# Redesigning a minibinder against a bacterial polyketide cyclase

The target is a bacterial polyketide cyclase, or possibly one domain of it. Its site combines a glycine-rich loop flanked by lysines, a neighboring hydrophobic patch, and a helix bearing tryptophans and leucines.

Target sequence: MWTKTSSLIVDGLSANKVWKVWTDVNQWHTWQDDIEYATLESEFKKGAVLKFKPKGGPKINIELIEVRENSMFIDLTKFPLARMYDSHELIEHGNKLEIKSTLKIEGPLSWLWKKLVAESVASGMDKQLSRLIEKSKNV

The binder is a helical miniprotein of 63 residues, starting as: MKLPPKVIRALERMNSRTKSVEDLEKRSEMIDIVWDFLLEIESAEDEDALIDKFLAKIDEVDK

All structures here are computed, and every verdict on binding comes from a prediction rather than a measurement. Each round mutates the current lead, the best binder so far, and is judged against it.

## Round 1

Q: Binder L3 touches target L81 and L109, while binder S28 hydrogen-bonds to target K53 and the G57 backbone. What do L3E and S28K do?

A: They are predicted to be severely damaging and are dropped. Binder E3 loses target L109, and binder K28 trades the serine's bonds for one to the target's K55 backbone. A charge beside leucines and a lysine among lysines could both be unfavorable.

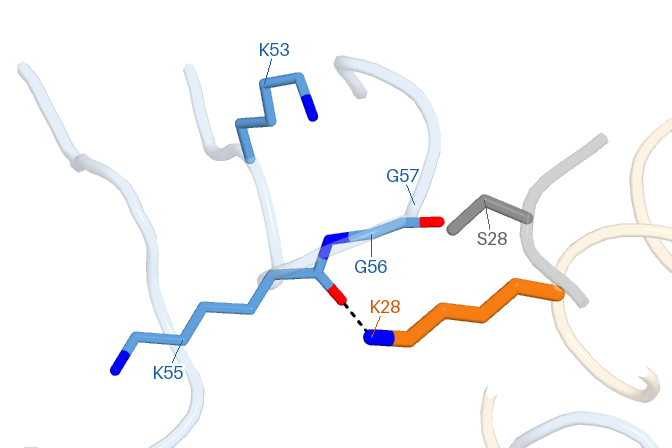
Binder S28K beside target K53, K55, G56 and G57, with the old side chain gray, the new one orange and the target blue. The close-ups each come from a single predicted structure, whose polar contacts are dashed; the text follows the consensus of the predictions, so the two can differ.

## Round 2

Q: On the binder's second helix, R27 hydrogen-bonds to the backbone of target G56 and L116, and I31 rests against target P58, W113 and L116. How do R27L and I31E fare?

A: The calculation strongly disfavors them, so the lead stands. No reliable complex emerges. Leucine cannot make arginine's side-chain bonds, and glutamate probably suits the hydrophobic surroundings poorly.

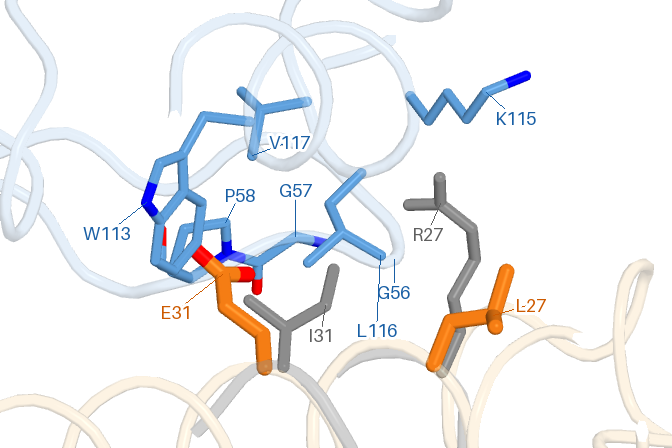
Binder R27L and I31E overlaid on the earlier pose, near target G56, P58, W113 and L116.

## Round 3

Q: Binder W35, also on the second helix, contacts target P58, I60, F79, P80 and W113. What happens when W35Y accompanies R27L, which replaces the backbone-bonding arginine?

A: This pair is predicted to be highly damaging and is discarded. The binder's placement is uncertain. Tyrosine may cover the patch less fully, but losing the arginine could also account for the result.

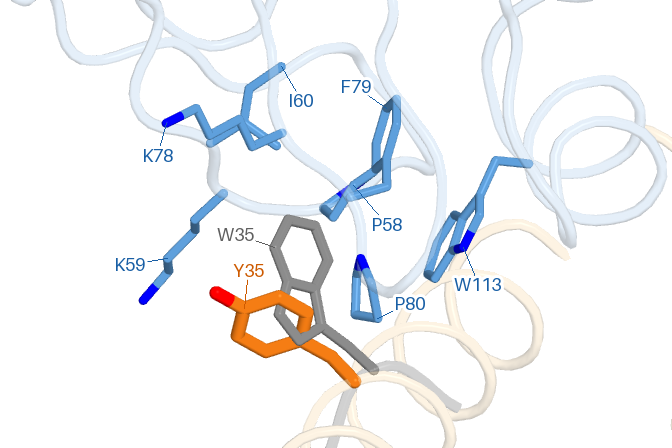
Binder W35Y overlaid on the earlier pose, near target P58, F79, P80 and W113.

## Round 4

Q: Binder L11, on the first helix, meets target L109, W111 and L112. Binder L38, on the second, meets target P80, L109 and W113. What follows from L11A and L38Y?

A: They are strongly disfavored by the calculation and are not kept. The model cannot place the binder reliably. Alanine may leave a hydrophobic gap, and tyrosine may be too bulky for its spot.

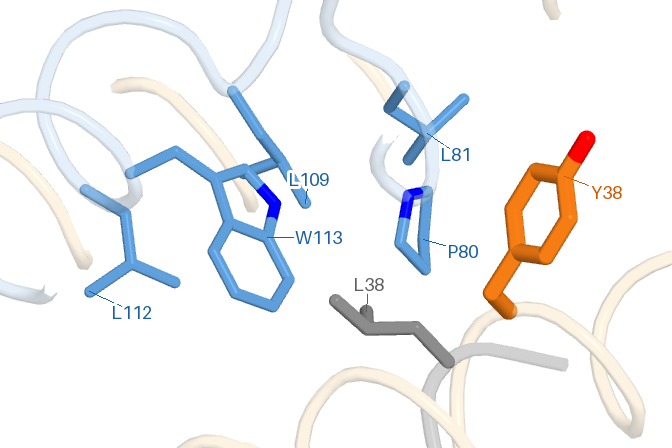
Binder L38Y with target P80, L81, L109 and W113.

## Round 5

Q: Binder I8, on the first helix, has no regular target partner, whereas binder W35 spans the patch around target F79. How do I8F and W35V compare with the lead?

A: They are predicted to be damaging, and the lead stays. Binder F8 reaches target P108 and L109, but binder V35 only grazes target W113, and binder S28 loses its hydrogen bonds. New contacts along the first helix apparently cannot make up for the large ring.

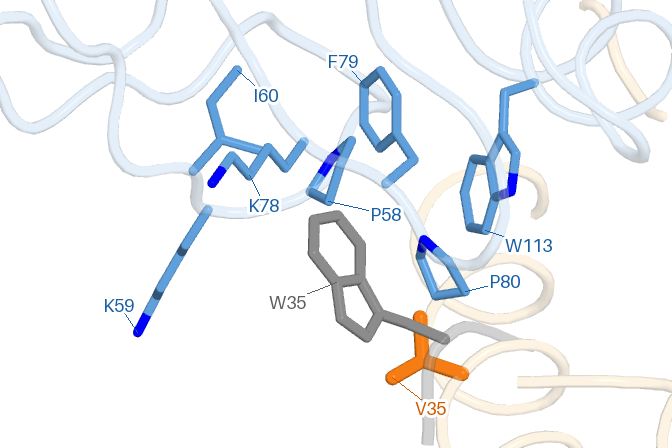
Binder W35V with target P58, I60, F79, P80 and W113.

## Round 6

Q: Binder M1, in the opening loop, touches target L81 and P108. What if M1I is paired with W35F, at the tryptophan lying against target P58, I60, F79, P80 and W113?

A: The calculation disfavors the pair, which is set aside. Binder I1 only brushes target P108, and binder F35 keeps the tryptophan's partners except target I60. The smaller ring may fill the space less well, though the methionine's loss could contribute.

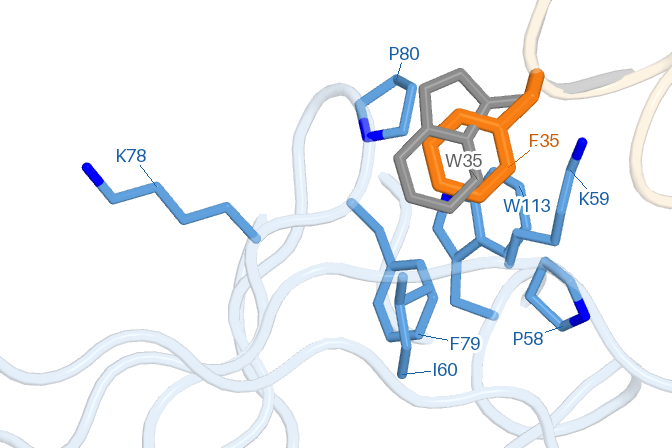
Binder W35F with target P58, I60, F79, P80 and W113.

## Round 7

Q: Binder E12, on the first helix, lies against target W111, and binder R27 bridges target G56 and L116. What is the effect of E12Y with R27T?

A: It is predicted to be very damaging, so neither is retained. There is no trustworthy arrangement to inspect. Threonine is probably too short to form the bridge, and the tyrosine's role is unknown.

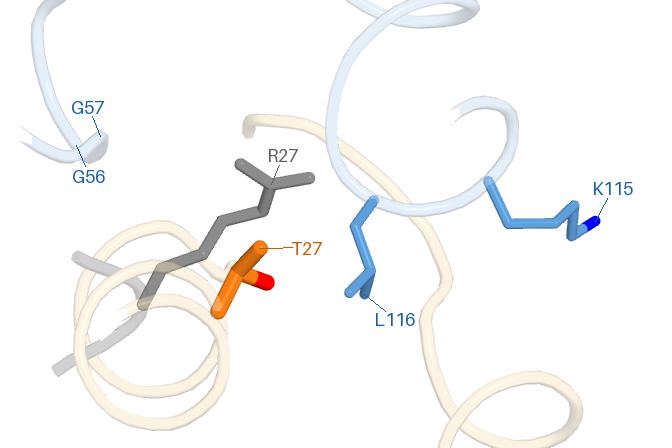
Binder R27T with target G56, G57, K115 and L116.

## Round 8

Q: Binder L24 touches target K55 and G56, one helical turn from the backbone bonds of binder R27. How do L24M and R27Q perform?

A: The calculation strongly disfavors them, leaving the lead unchanged. Binder M24 keeps the leucine's partners, but binder Q27 only skims target G56 and L116, and binder L3 and L11 lose target L109. Polarity alone seems not to replace arginine's reach and charge.

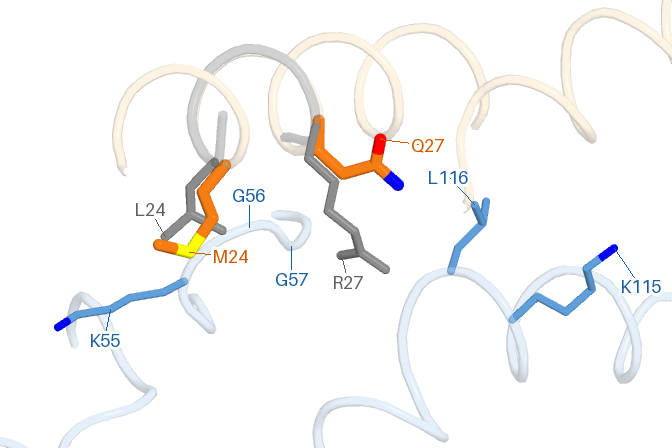
Binder L24M and R27Q with target K55, G56 and L116.

## Round 9

Q: Binder L3 sits against target L81 and L109, and binder S28 bonds to target K53 and G57. What comes of L3S and S28M?

A: Predicted to be severely damaging, they are dropped. Binder S3 makes no lasting contact, while binder M28 lies on target G56 and G57 without hydrogen bonds. Either the lost hydrophobic contact or the lost bonds could be responsible.

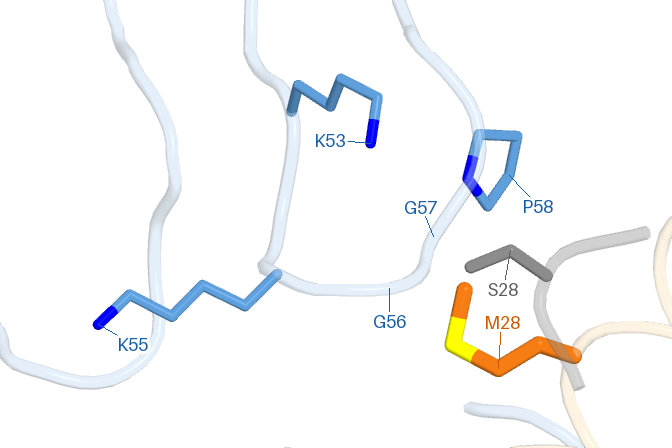
Binder S28M with target K53, G56 and G57.

## Round 10

Q: Binder K19, on the first helix, has no consistent target contact, while binder R27 links target G56 and L116. What about K19Y with R27Y?

A: The pair is heavily disfavored by the calculation, and the lead remains. No dependable binding geometry is found. A rigid tyrosine ring probably cannot reproduce the bonds made by arginine's flexible, donor-rich side chain.

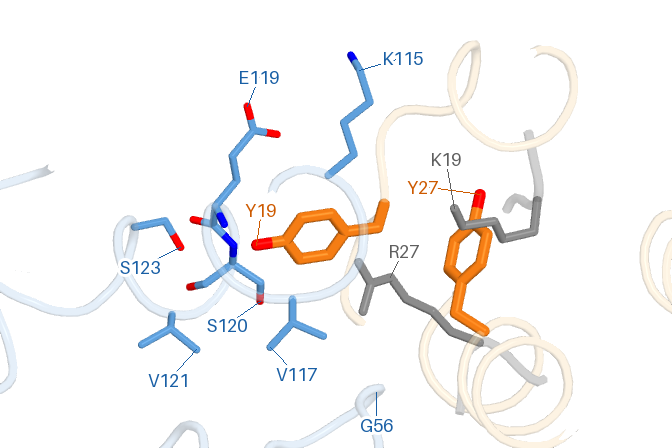
Binder K19Y and R27Y overlaid on the earlier pose, near target G56, K115, E119 and S120.

## Round 11

Q: K19A replaces a binder lysine with no regular partner, and S28N replaces the serine bonded to target K53 and G57. What is the result?

A: The mutations are predicted to be damaging and are not adopted. Binder A19 stays free of steady contact. Binder N28 touches target G56 and G57 without the serine's bonds, and binder R27 loses target G56. Even asparagine may be too large this close to the loop.

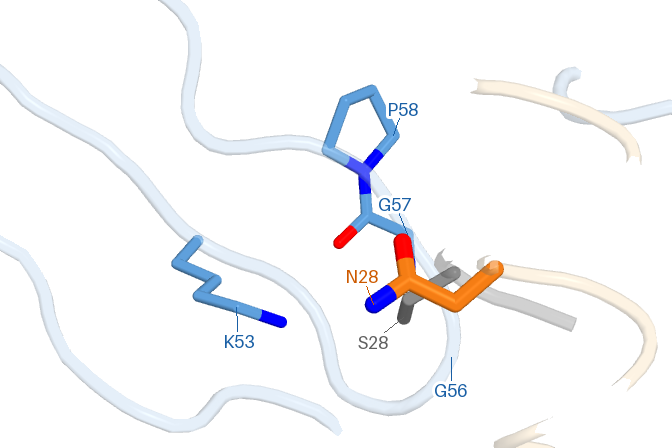
Binder S28N with target K53, G56, G57 and P58.

## Round 12

Q: Binder I31 contacts target P58, W113 and L116, and binder L55, on the third helix, has no stable target contact. How do I31L and L55F fare?

A: They are predicted to be advantageous, and this design becomes the current lead. Binder L31 meets target G57, P58 and L116, while binder F55 stays off the interface. Binder S28 and D32 gain hydrogen bonds to the backbone of target G56 and K59, respectively. Leucine's shape may seat the helix better against the loop, although an indirect effect of L55F is also possible.

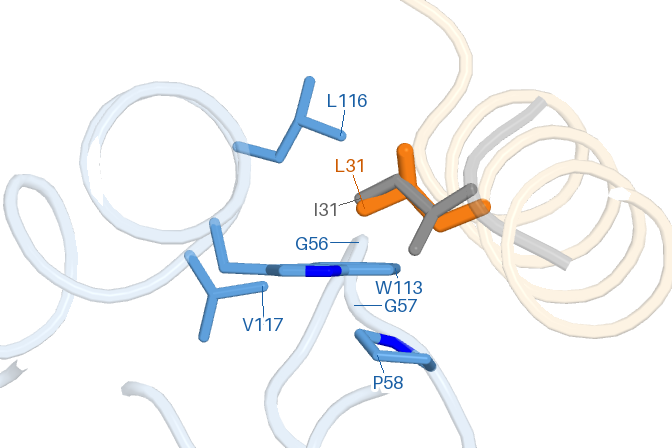
Binder I31L with target G57, P58, W113 and L116.

## Round 13

Q: On the second helix, binder V34 touches target W113, and binder L38 touches target P80, L109 and W113. What do V34T and L38I bring?

A: The calculation favors them, and both enter the current lead. Binder I38 keeps the leucine's partners and adds target L81, while binder T34 only grazes target L112. Isoleucine's branching may fit the hydrophobic patch better, but neither mutation is tested alone.

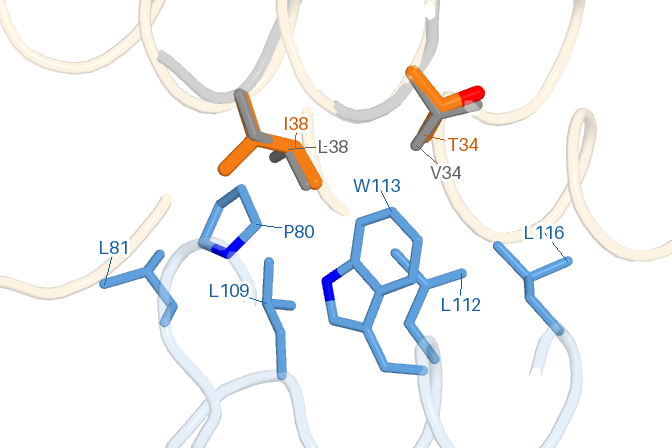
Binder V34T and L38I with target P80, L81, L109, L112 and W113.

## Round 14

Q: Binder L31 lies against target G57, P58 and L116, and binder I38 against target P80, L81, L109 and W113. What happens with L31F and I38T?

A: They are predicted to be highly damaging, so the lead holds. Binder F31 adds target G56, but binder R27 loses its backbone bonds, and binder T38 gives up target L81 and W113. The ring may crowd the arginine, and threonine probably offers too little hydrophobic surface.

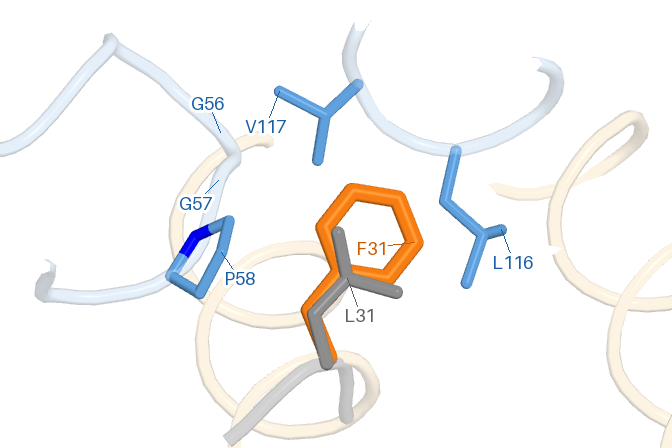
Binder L31F with target G56, G57, P58 and L116.

## Round 15

Q: Neither P5 nor K19, on the binder's first helix, regularly touches the target. How do P5R and K19N compare with the lead?

A: They are predicted to be tolerated, with no clear gain, and are not carried forward. Neither new residue engages the target steadily, which likely explains the neutral result.

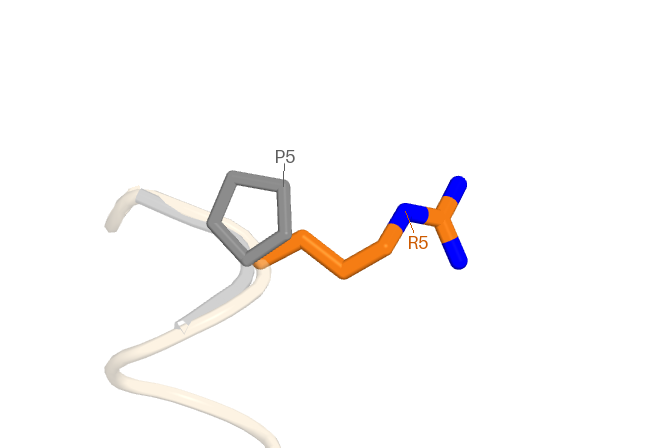
Binder P5R, with no target residue near enough to draw.

## Round 16

Q: Binder N15, on the first helix, rests on target K115 and L116. The binder's own K53, on the third helix, has no regular target partner. What do N15A and K53E do?

A: The calculation is essentially indifferent, and the lead stays. Binder A15 lightly touches target L112 and L116, and binder E53 remains outside the interface. The asparagine's contacts appear to contribute little.

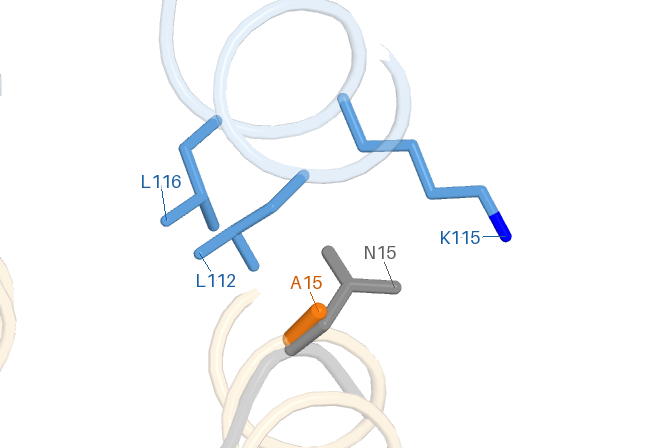
Binder N15A with target L112, K115 and L116.

## Round 17

Q: Binder L11 contacts target L109, W111 and L112, and binder L31 contacts target G57, P58 and L116. What follows from L11S and L31M?

A: Strongly disfavored by the calculation, the pair is discarded. The binder's position is unresolved. As with L11A, shrinking the leucine may remove a hydrophobic anchor, though the methionine could share the blame.

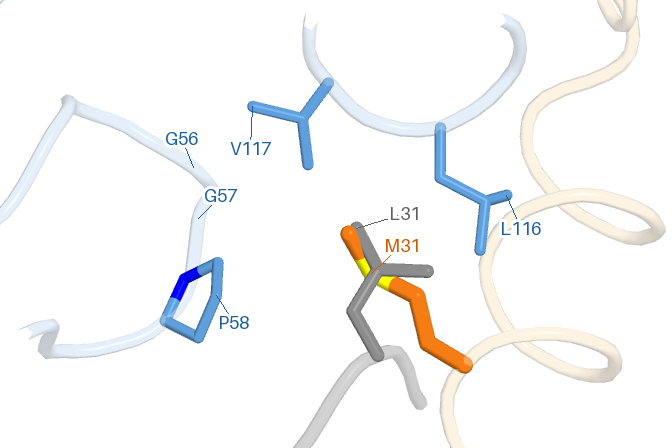
Binder L31M with target G57, P58 and L116.

## Round 18

Q: Binder N15 touches target K115 and L116, while the adjacent binder S16 has no steady contact. How does N15A fare with S16E?

A: The pair is predicted to be tolerated but does not displace the lead. Binder A15 brushes target L112 and L116, and binder E16 finds no partner. Binder I38 loses target L81, suggesting that this particular contact is dispensable.

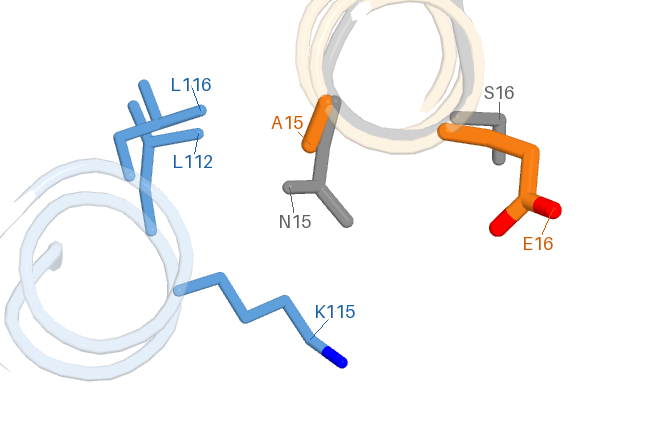
Binder N15A and S16E with target L112, K115 and L116.

## Round 19

Q: Binder E42, on the second helix, just reaches target L81. What if E42Q joins N15A, at the asparagine beside target K115 and L116?

A: The calculation neither favors nor disfavors them, and the lead is retained. Binder Q42 settles against target L81, and binder A15 again skims target L112 and L116. The closer contact brings no evident benefit, perhaps because it is peripheral.

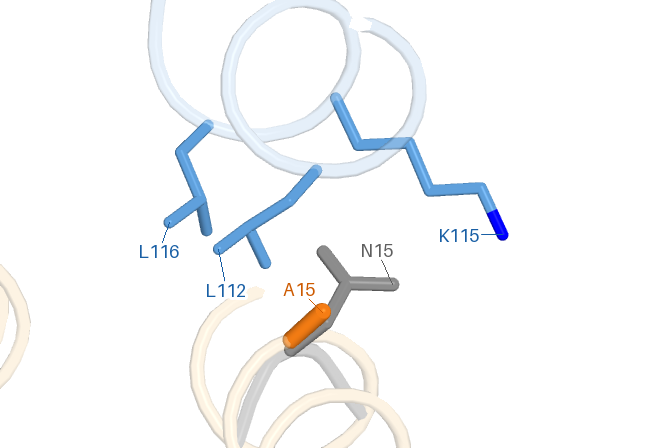
Binder N15A beside target L112, K115 and L116.

## What this target wants from a binder

The best design comes from round 13 and carries I31L, V34T, L38I and L55F. The calculation strongly favors it over the start and models its interface with confidence.

Final sequence: MKLPPKVIRALERMNSRTKSVEDLEKRSEMLDITWDFILEIESAEDEDALIDKFFAKIDEVDK

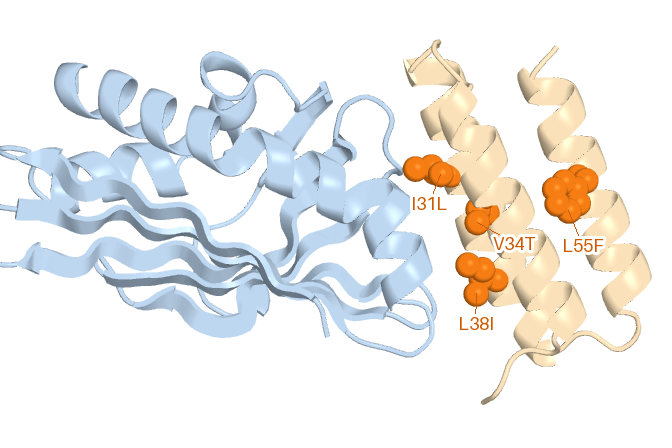
The final complex, with the target pale blue, the binder pale orange and the side chains changed from the start as orange spheres.

The predictions favor a binder that hydrogen-bonds to the target's glycine-rich loop while covering the adjacent hydrophobic surface. Because the mutations come in pairs, preferences at single positions are inferences.

At the loop, the favored binder has a long arginine at 27 bridging the backbones of target G56 and L116, and a small serine at 28 bonding to target K53, G56 and G57. Every design replacing either is disfavored. Binder D32 adds a bond to the target's K59 backbone, though its importance is untested.

On the hydrophobic surface, the predictions favor binder leucines at 3 and 11 around target L109, leucine at 31 between target P58 and L116, tryptophan at 35 across target P58, F79, P80 and W113, and isoleucine at 38 against target P80, L109 and W113.

Binder positions 5, 15, 16, 19, 42 and 53 appear to accept change. The predictions argue against small or polar residues at binder positions 3 and 11, charge or aromatic bulk at 31, smaller side chains at 35, and tyrosine or threonine at 38.